# Antibody Fv design against a Methanococcus maripaludis OB-fold protein

The target was a nucleic acid binding OB-fold protein of the tRNA/helicase type from Methanococcus maripaludis. The site spanned several strands, nearby loops and part of a helix.

Target sequence: MYNLQKIGEIDQSLIENKIAIIGTVIGLENDENYDKLEIEDASGKIIISKDKSVKLTTGSRILAFGTLKITPKGLIIFSEAIVDISESSPKLLGKFMEKIKNYEI

Starting Fv: VH: EVQLVESGGGLVQPGGSLRLSCAASGFTADIAFMHWVRQAPGKGLEWVAYINLDSGSTSYADSVKGRFTISADTSKNTAYLQMNSLRAEDTAVYYCARFDVNFNNPLNLDNVILSYYWGQGTLVTVSS VL: DIQMTQSPSSLSASVGDRVTITCRASQSIYDMLAWYQQKPGKAPKLLIYSASYLQSGVPSRFSGSRSGTDFTLTISSLQPEDFATYYCQQEFGATKTFGQGTKVEIK

This is the structural model for those sequences.
Amino acid sequence: MYNLQKIGEIDQSLIENKIAIIGTVIGLENDENYDKLEIEDASGKIIISKDKSVKLTTGSRILAFGTLKITPKGLIIFSEAIVDISESSPKLLGKFMEKIKNYEI
Amino acid sequence: EVQLVESGGGLVQPGGSLRLSCAASGFTADIAFMHWVRQAPGKGLEWVAYINLDSGSTSYADSVKGRFTISADTSKNTAYLQMNSLRAEDTAVYYCARFDVNFNNPLNLDNVILSYYWGQGTLVTVSS
Amino acid sequence: DIQMTQSPSSLSASVGDRVTITCRASQSIYDMLAWYQQKPGKAPKLLIYSASYLQSGVPSRFSGSRSGTDFTLTISSLQPEDFATYYCQQEFGATKTFGQGTKVEIK
């Protein structure tokens, strides 16, 4: 069960919790093990992992579901699903996300 | 210097209850998790539960869910495993383990030291 | 729960041999895997965390690697003190399941 979070509200108290975020890809690093994305919303930035099969570019808008973990490189959301919402209506998605902030996903 | 000491093991009948303790000393960590891991005689390791000492968040293996409760008293630096409705298959050496997180800079979470510690175990025998 | 299938269940090897032990996860766990060594009557000892990070004080002959959901522990030159049982543990899921173990016997 995933809880939608503003990125700036994510801290160490949420380690091991299932999290959902919405944000814009502002950085992408390809790696041998798994790719990393830097995701930004109005409240902050965070690193998420993605599976190599998921194709995203800088500027993509995403809805990501994952688990917050602590690693030697810091706090990372290890994604379990990523939805590219770049072509979704921002108004309708914004209204939808307003409604679900009060519910667990 | 740093120590984890389990206690509270013993012989108990099926359906009975037992409370294990894991006393921690000498630790300093920004975040800490306490785990219980068990090993039945001649068998492999089985993870049982954890508690996040900072948030109180817990998780349990399916085999113990609803019967066992992990808890902690941070003022005593002690974690507990309350075991109820014990079964013969719960017979095992029970280890406590501690996972510590330290940040080099509390304002920069990119540089993290992770440390793992284990106690020596306490035997629980569930037998008629 | 995420299942960890560990192989082989046992092996015999000579001092100096290169030994590999494999774990396969039933789903993606990224790098969230640890390797442990356990000698009879002792608590487990961490060797590798996050798939490939060597724990402080562990000899450099131990290494870990990942390819997708397959994880490998390698002992580059087996020593007499490496007689033990080895376990993998996944740390990605809500439950932190172990593999079944691999007993390494020195010839």
């Amino acid at each position: 069960m995933y809880n939608l979070q503003k990125i700036g509200e994510i801290d160490q108290s949420l380690i091991e919790n299932k999290i959902a975020i919405i944000g814009t890809v502002i950085g992408l690093e390809n790696d041998e093990n798994y790719d990393k994305l830097e995701i930004e919303d109005a409240s902050g930035k965070i690193i998420i992992s993605k599976d190599k099969s998921v194709k995203l570019t800088t500027g993509s808008r995403i809805l990501a579901f994952g688990t917050l973990k602590i690693t030697p490189k810091g706090l990372i959301i290890f994604s379990e699903a990523i939805v590219d919402i770049s072509e979704s209506s921002p108004k309708l998605l914004g209204k939808f996300m307003e409604k679900i902030k009060n519910y667990e996903i | 210097e740093v120590q984890l000491v389990e206690s509270g093991g013993g012989l108990v009948q099926p359906g009975g209850s037992l409370r294990l303790s894991c006393a921690a000393s000498g630790f300093t960590a920004d975040i800490a998790f306490m785990h219980w891991v068990r090993q039945a005689p001649g068998k492999g390791l089985e993870w049982v539960a954890y508690i996040n000492l900072d948030s109180g968040s817990t998780s349990y293996a399916d085999s113990v869910k609803g019967r066992f409760t992990i808890s902690a008293d941070t003022s005593k630096n002690t974690a507990y495993l309350q075991m109820n409705s014990l079964r013969a298959e719960d017979t095992a050496v029970y280890y406590c383990a501690r996972f510590d997180v330290n940040f080099n800079n509390p304002l920069n979470l990119d540089n993290v030291i992770l440390s793992y510690y284990w106690g020596q175990g306490t035997l629980v025998t569930v037998s008629s | 729960d995420i299942q960890m299938t560990q192989s082989p269940s046992s092996l015999s090897a000579s001092v100096g041999d290169r030994v590999t032990i494999t774990c396969r996860a039933s789903q993606s766990i990224y790098d969230m895997l640890a390797w442990y060594q356990q000698k009879p009557g002792k608590a487990p000892k961490l060797l590798i965390y996050s798939a490939s990070y060597l724990q402080s004080g562990v000899p450099s002959r131990f290494s870990g690697s990942r390819s997708g959901t397959d994880f490998t522990l390698t002992i580059s030159s087996l020593q007499p003190e490496d007689f033990a049982t080895y376990y993998c543990q996944q740390e990605f899921g809500a439950t932190k399941t172990f593999g079944q173990g691999t007993k390494v016997e020195i010839k």

Numbering is sequential along each chain. All structures and effects on binding came from computation, not experiment.

1. Light-chain Tyr30 to Ile with light-chain Phe92 to Asp was predicted to be strongly deleterious relative to the start. In CDR-L1, Tyr30 had rested against target Tyr34, Ser49 and Phe78 and hydrogen-bonded to Ser49 and Ser79. In CDR-L3, Phe92 had also covered target Phe78. The variant could not be placed reliably, perhaps because both rings had left this aromatic patch.

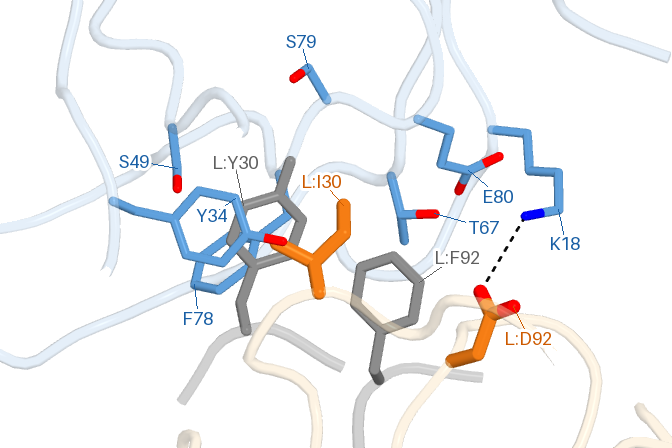
Light-chain Tyr30 to Ile and Phe92 to Asp (old side chains gray, new orange), with target residues including Tyr34, Ser49 and Phe78 in blue. These views use one predicted model apiece and draw its polar contacts as dashes; a bond that most other predictions lack is treated as absent in the text.

2. Light-chain Tyr30 to Pro, Phe92 to Ile and Gly93 to Asp were together predicted to be strongly deleterious. Gly93 had only grazed target Glu16 and Lys69. No dependable binding geometry emerged, so keeping light-chain position 92 hydrophobic was not enough in this combination.

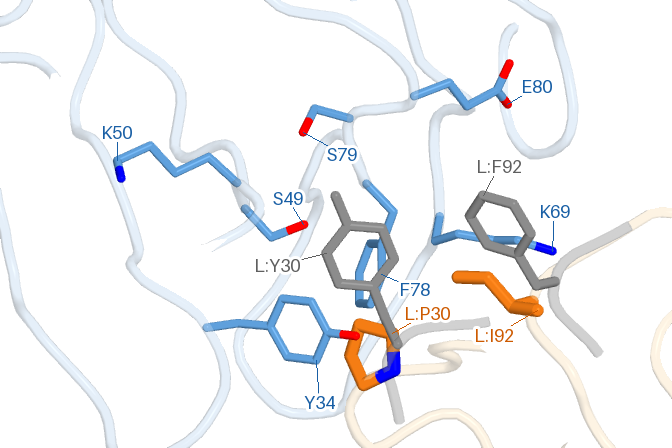
Light-chain Tyr30 to Pro and Phe92 to Ile, with target Tyr34, Lys69 and Phe78.

3. For light-chain Tyr30 to Gly with Gly93 to Ala, the predicted effect was strongly deleterious. Placement was uncertain even with light-chain Phe92 intact. This suggested that the tyrosine mattered, although the added methyl group at position 93 could have contributed.

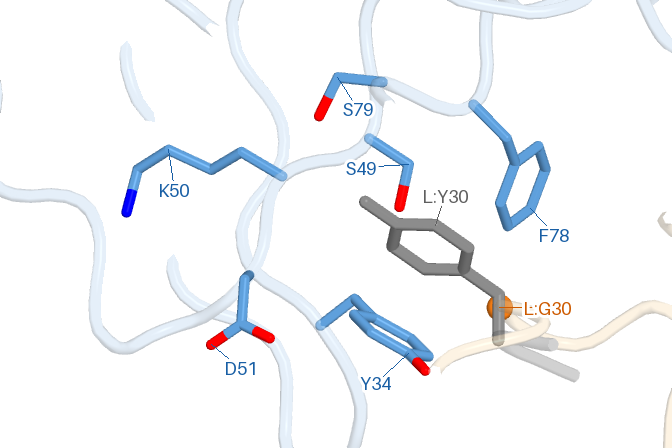
Light-chain Tyr30 to Gly, with target Tyr34, Ser49 and Phe78.

4. Heavy-chain Asp110 to Tyr with light-chain Glu91 to Lys was predicted to be neutral and was not kept. Position 110, in CDR-H3, stayed at the fringe of target Lys73 and Gly74. Light-chain position 91 bonded to target Lys69 through its backbone, which may explain why a charge reversal was tolerated.

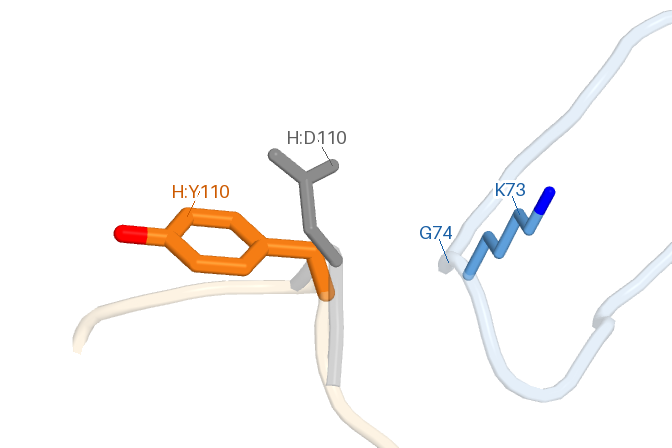
Heavy-chain Asp110 to Tyr, with target Lys73 and Gly74.

5. Heavy-chain Asn111 to Val and Leu114 to Asn, with light-chain Tyr30 to Gln, were predicted to be deleterious. In CDR-H3, Asn111 had brushed target Pro72, while Leu114 had lain against target Thr71 and Pro72. Lost nonpolar packing was a plausible cause, but the modelled complex was too uncertain to show it.

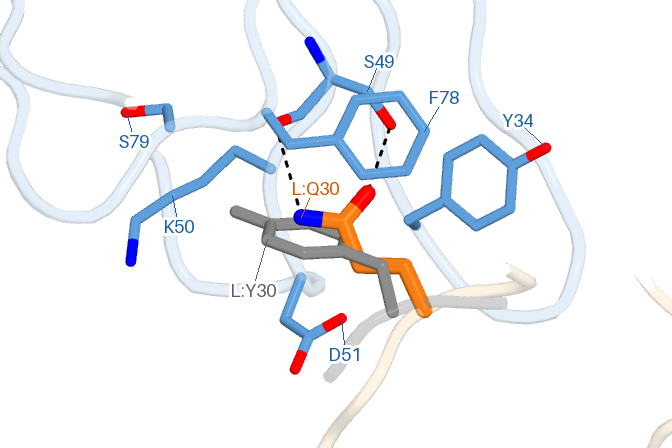
Light-chain Tyr30 to Gln, with target Tyr34, Ser49 and Phe78.

6. Heavy-chain Ile31 to Tyr, Phe99 to Met and Phe103 to Gln were predicted to be beneficial, and this design replaced the start as the best design so far. Tyr31, in CDR-H1, kept the contact with target Gln12. In CDR-H3, Met99 retained little contact with target Ile70, and Gln103 let go of target Gln12 and Ile70. Meanwhile, heavy-chain Asp54 and Ser55 met target Ser13, with Ser55 bonding to its backbone. The gain may therefore have come from a shift in fit at the helix.

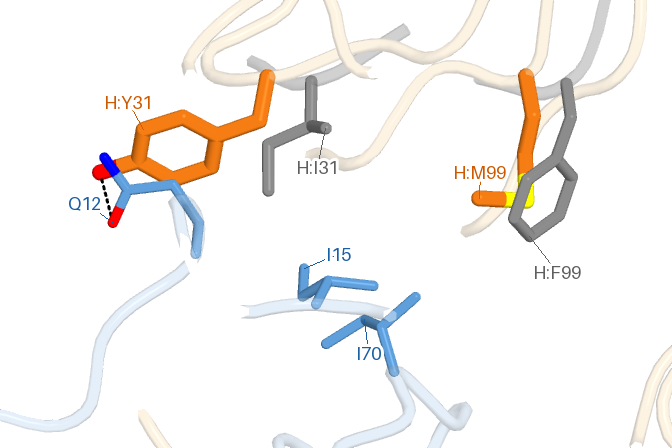
Heavy-chain Ile31 to Tyr and Phe99 to Met, with target Gln12, Ile15 and Ile70.

7. Heavy-chain Tyr31 to Trp with light-chain Phe92 to Trp was predicted to be deleterious relative to design 6. Trp31 additionally reached target Ile15 and Ile70, and Trp92 added packing against target Thr67 and Lys69. However, heavy-chain Asp54 left target Ser13 and heavy-chain Leu114 left target Ile70, so the larger rings may have disturbed the surrounding fit.

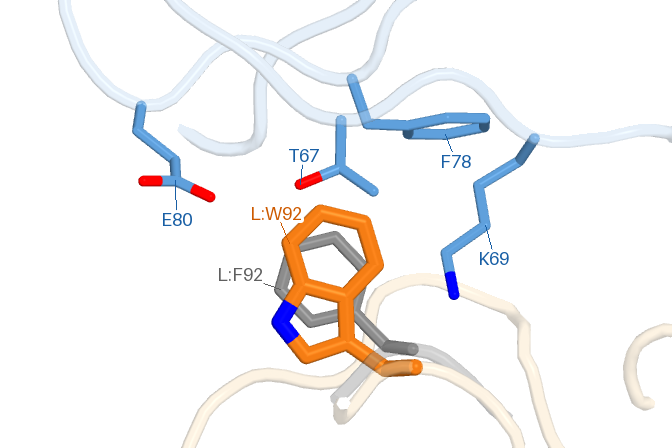
Light-chain Phe92 to Trp, with target Thr67, Lys69 and Phe78.

8. Heavy-chain Asn52 to Ser, Val101 to Leu and Leu114 to Asp gave a deleterious prediction. Ser52, in CDR-H2, lost a marginal contact around the target helix, while Leu101 still met target Ile70. Asp114 gave up target Ile70 and Thr71, a largely nonpolar surface that probably suited a carboxylate poorly. Hydrogen bonds to the backbone of target Ser13 and Pro72 also disappeared.

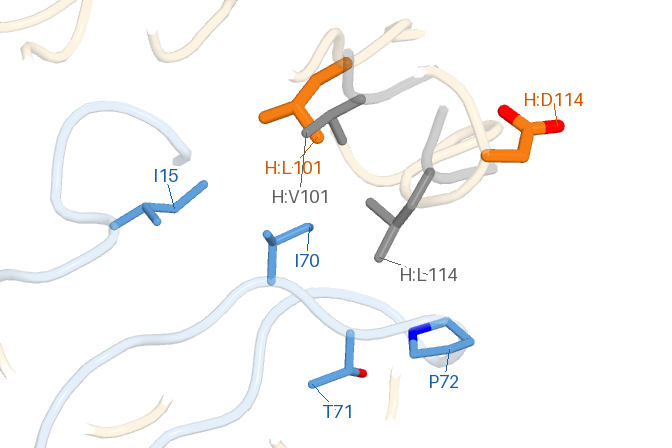
Heavy-chain Val101 to Leu and Leu114 to Asp, with target Ile70, Thr71 and Pro72.

9. Pairing heavy-chain Tyr50 to Pro with Asp110 to Glu was predicted to be deleterious. Tyr50, in CDR-H2, had leaned on target Glu16, whereas proline made no lasting contact and may have strained the backbone. Heavy-chain Glu110 remained peripheral, like the aspartate.

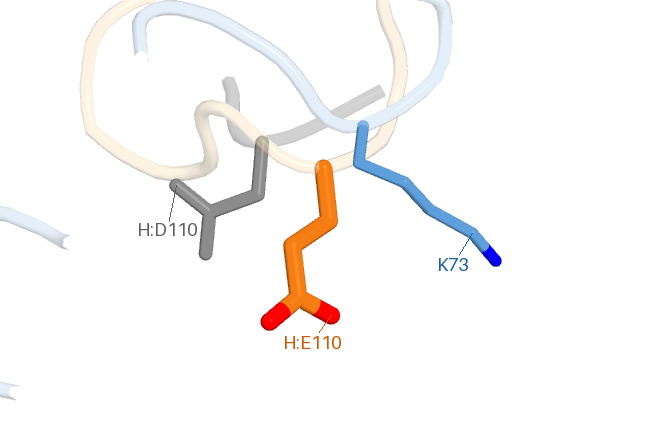
Heavy-chain Asp110 to Glu, with target Lys73.

10. Heavy-chain Phe33 to Ile and Ser55 to Thr, with light-chain Met32 to Gln, were predicted to be deleterious. Ile33 lost the ring's contacts with target Ile15 and Glu16. Thr55 touched target Ser13 without the hydrogen bond, and Gln32 kept target Phe78 but not Lys69. Any of these losses could have contributed.

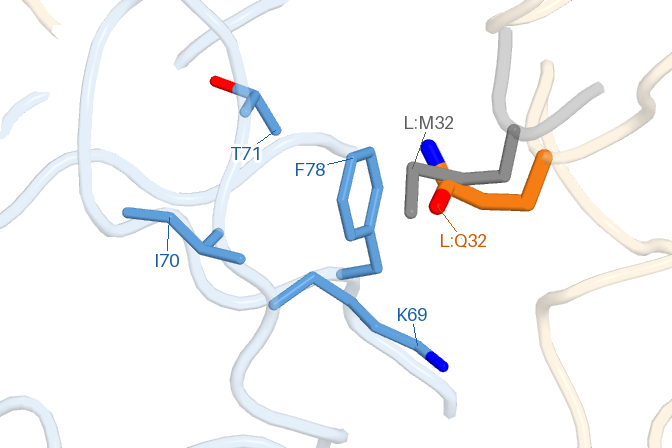
Light-chain Met32 to Gln, with target Lys69 and Phe78.

11. Heavy-chain Asp110 to Glu, with light-chain Tyr30 to Leu and Asp31 to Thr, was predicted to be strongly deleterious. Leu30 still met target Tyr34 and Phe78 but lacked the hydrogen bonds to Ser49 and Ser79. Thr31 lost target Tyr34, and Glu110 stayed marginal. Aliphatic packing alone seemed insufficient for CDR-L1.

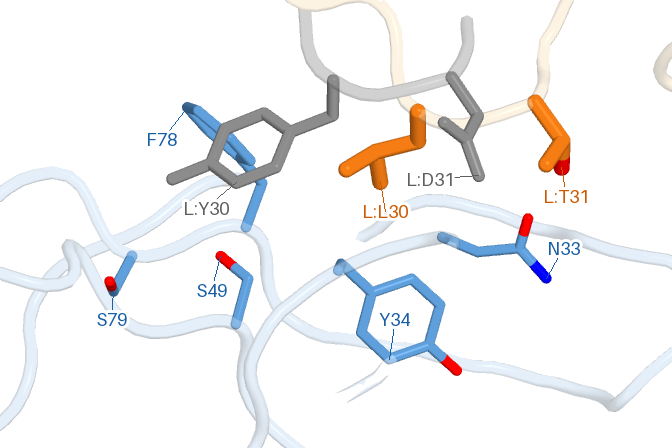
Light-chain Tyr30 to Leu and Asp31 to Thr, with target Tyr34, Ser49 and Phe78.

12. Heavy-chain Asn52 to Tyr, Leu107 to Asn and Leu109 to Pro were predicted to be beneficial, and all were carried forward. Where asparagine had scarcely reached, Tyr52 lay against target Gln12 and Ile15 and bonded to the Gln12 backbone, although the neighbouring contacts with target Ser13 were lost. The longer side chain was the likeliest contributor, since Asn107 stayed clear of the target and Pro109 only skimmed target Gly74. Those edits could still have helped by shaping CDR-H3.

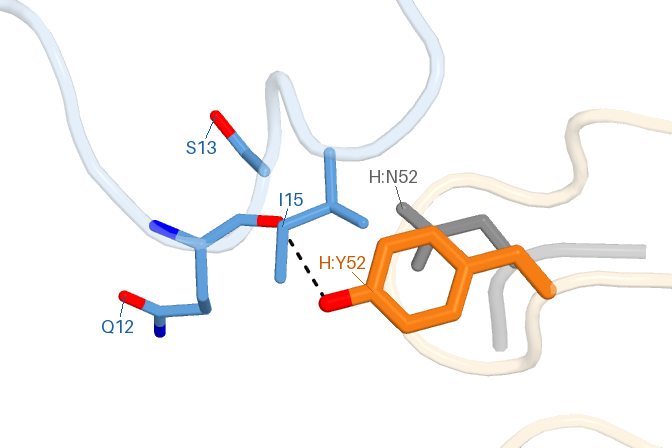
Heavy-chain Asn52 to Tyr, with target Gln12, Ser13 and Ile15.

13. Light-chain Met32 to Ser with Phe92 to Tyr was predicted to be beneficial relative to design 12, giving a new best design so far. Ser32 largely withdrew from target Lys69 and Phe78. Tyr92 covered both, kept its backbone bond to target Lys69 and added a hydrogen bond to target Glu80, whose carboxylate suits a hydroxyl donor. Light-chain Tyr30 gained bonds to target Ser49 and Ser79 while leaving Asp51. The two edits' contributions could not be separated.

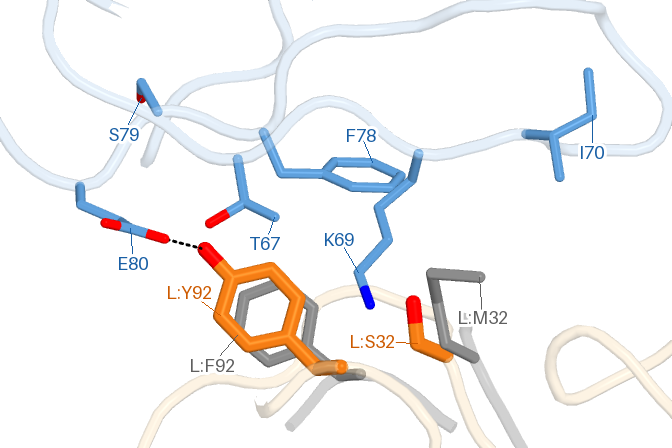
Light-chain Phe92 to Tyr and Met32 to Ser, with target Lys69, Phe78 and Glu80.

14. For heavy-chain Tyr31 to Met with light-chain Gly93 to Tyr, the prediction was deleterious. Met31 preserved the contact with target Gln12, and Tyr93 only grazed target Lys69. The contacts did not explain the decline.

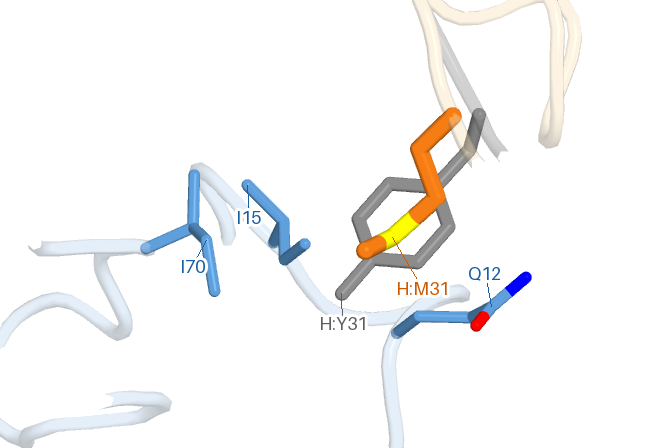
Heavy-chain Tyr31 to Met, with target Gln12, Ile15 and Ile70.

15. Heavy-chain Asp110 to Val with light-chain Tyr30 to Trp was predicted to be neutral and was not retained. Val110 exchanged the salt bridge that aspartate had by then formed with target Lys73 for a backbone bond to target Gly74. Trp30 made fewer hydrogen bonds but kept the one to the target Ser79 backbone and packed more broadly. Another large aromatic donor thus appeared acceptable.

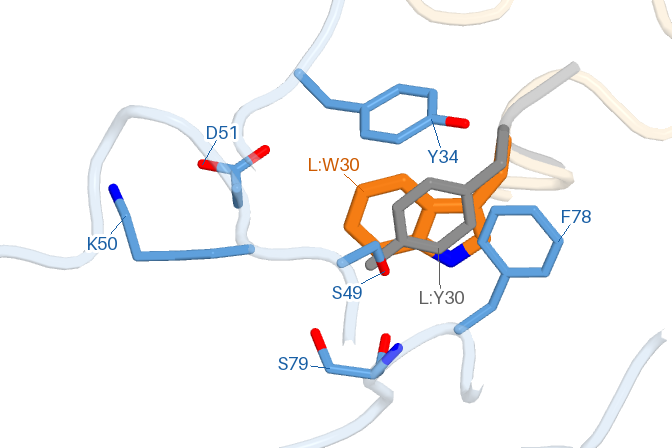
Light-chain Tyr30 to Trp, with target Tyr34, Phe78 and Ser79.

16. Heavy-chain Ser55 to Pro, with light-chain Tyr30 to Asn and Ser50 to Ala, was predicted to be strongly deleterious. Pro55 still brushed target Ser13, and Ala50, in CDR-L2, still met target Pro72. Asn30 touched target Tyr34 and Phe78 and bonded to Ser49, but no longer reached Lys50 or Ser79. Bonds to target Pro72 and Glu80 vanished elsewhere, suggesting a wider loosening.

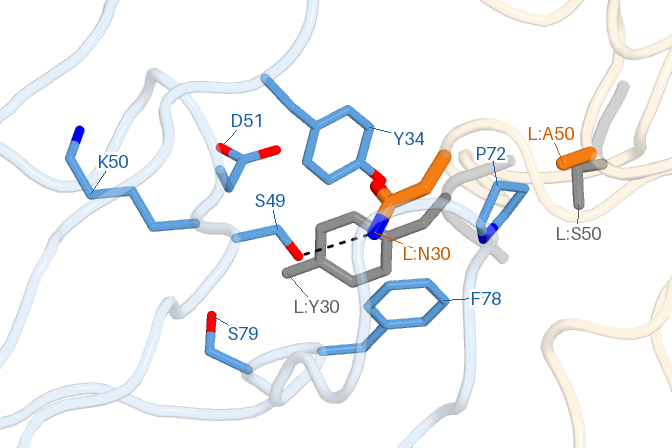
Light-chain Tyr30 to Asn and Ser50 to Ala, with target Tyr34, Ser49, Pro72 and Phe78.

Design 13 was the best overall, with a large predicted improvement over the start. It carried heavy-chain Tyr31, Tyr52, Met99, Gln103, Asn107 and Pro109, and light-chain Ser32 and Tyr92.

Final Fv: VH: EVQLVESGGGLVQPGGSLRLSCAASGFTADYAFMHWVRQAPGKGLEWVAYIYLDSGSTSYADSVKGRFTISADTSKNTAYLQMNSLRAEDTAVYYCARMDVNQNNPNNPDNVILSYYWGQGTLVTVSS VL: DIQMTQSPSSLSASVGDRVTITCRASQSIYDSLAWYQQKPGKAPKLLIYSASYLQSGVPSRFSGSRSGTDFTLTISSLQPEDFATYYCQQEYGATKTFGQGTKVEIK

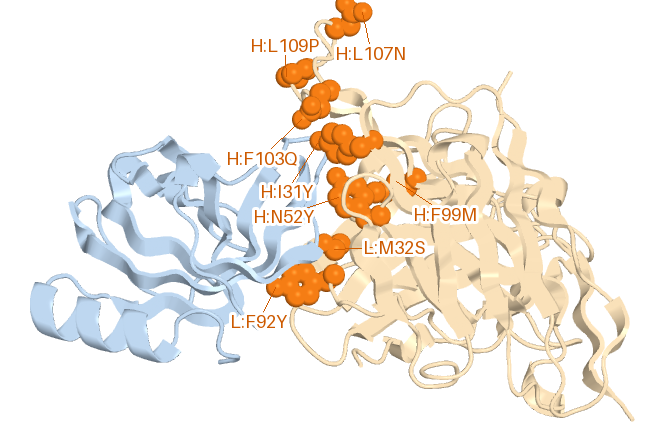
The final complex, with the target pale blue, the binder pale orange and side chains that differ from the start as orange spheres.

Because edits always came in groups, preferences at single positions remained inferences. The predictions most consistently favored a large aromatic hydrogen-bond donor at light-chain position 30, against target Tyr34, Ser49, Phe78 and Ser79. They also favored tyrosine at light-chain position 92, spanning target Lys69, Phe78 and Glu80, and at heavy-chain positions 31 and 52, beside target Gln12. The best designs kept heavy-chain Phe33 and Tyr50, along with hydrophobic heavy-chain Val101, Val112 and Leu114 facing target Ile70, Thr71 and Pro72. The predictions disfavored designs with a nonaromatic residue at light-chain position 30, a polar one at heavy-chain position 114, or tryptophans at both heavy-chain position 31 and light-chain position 92.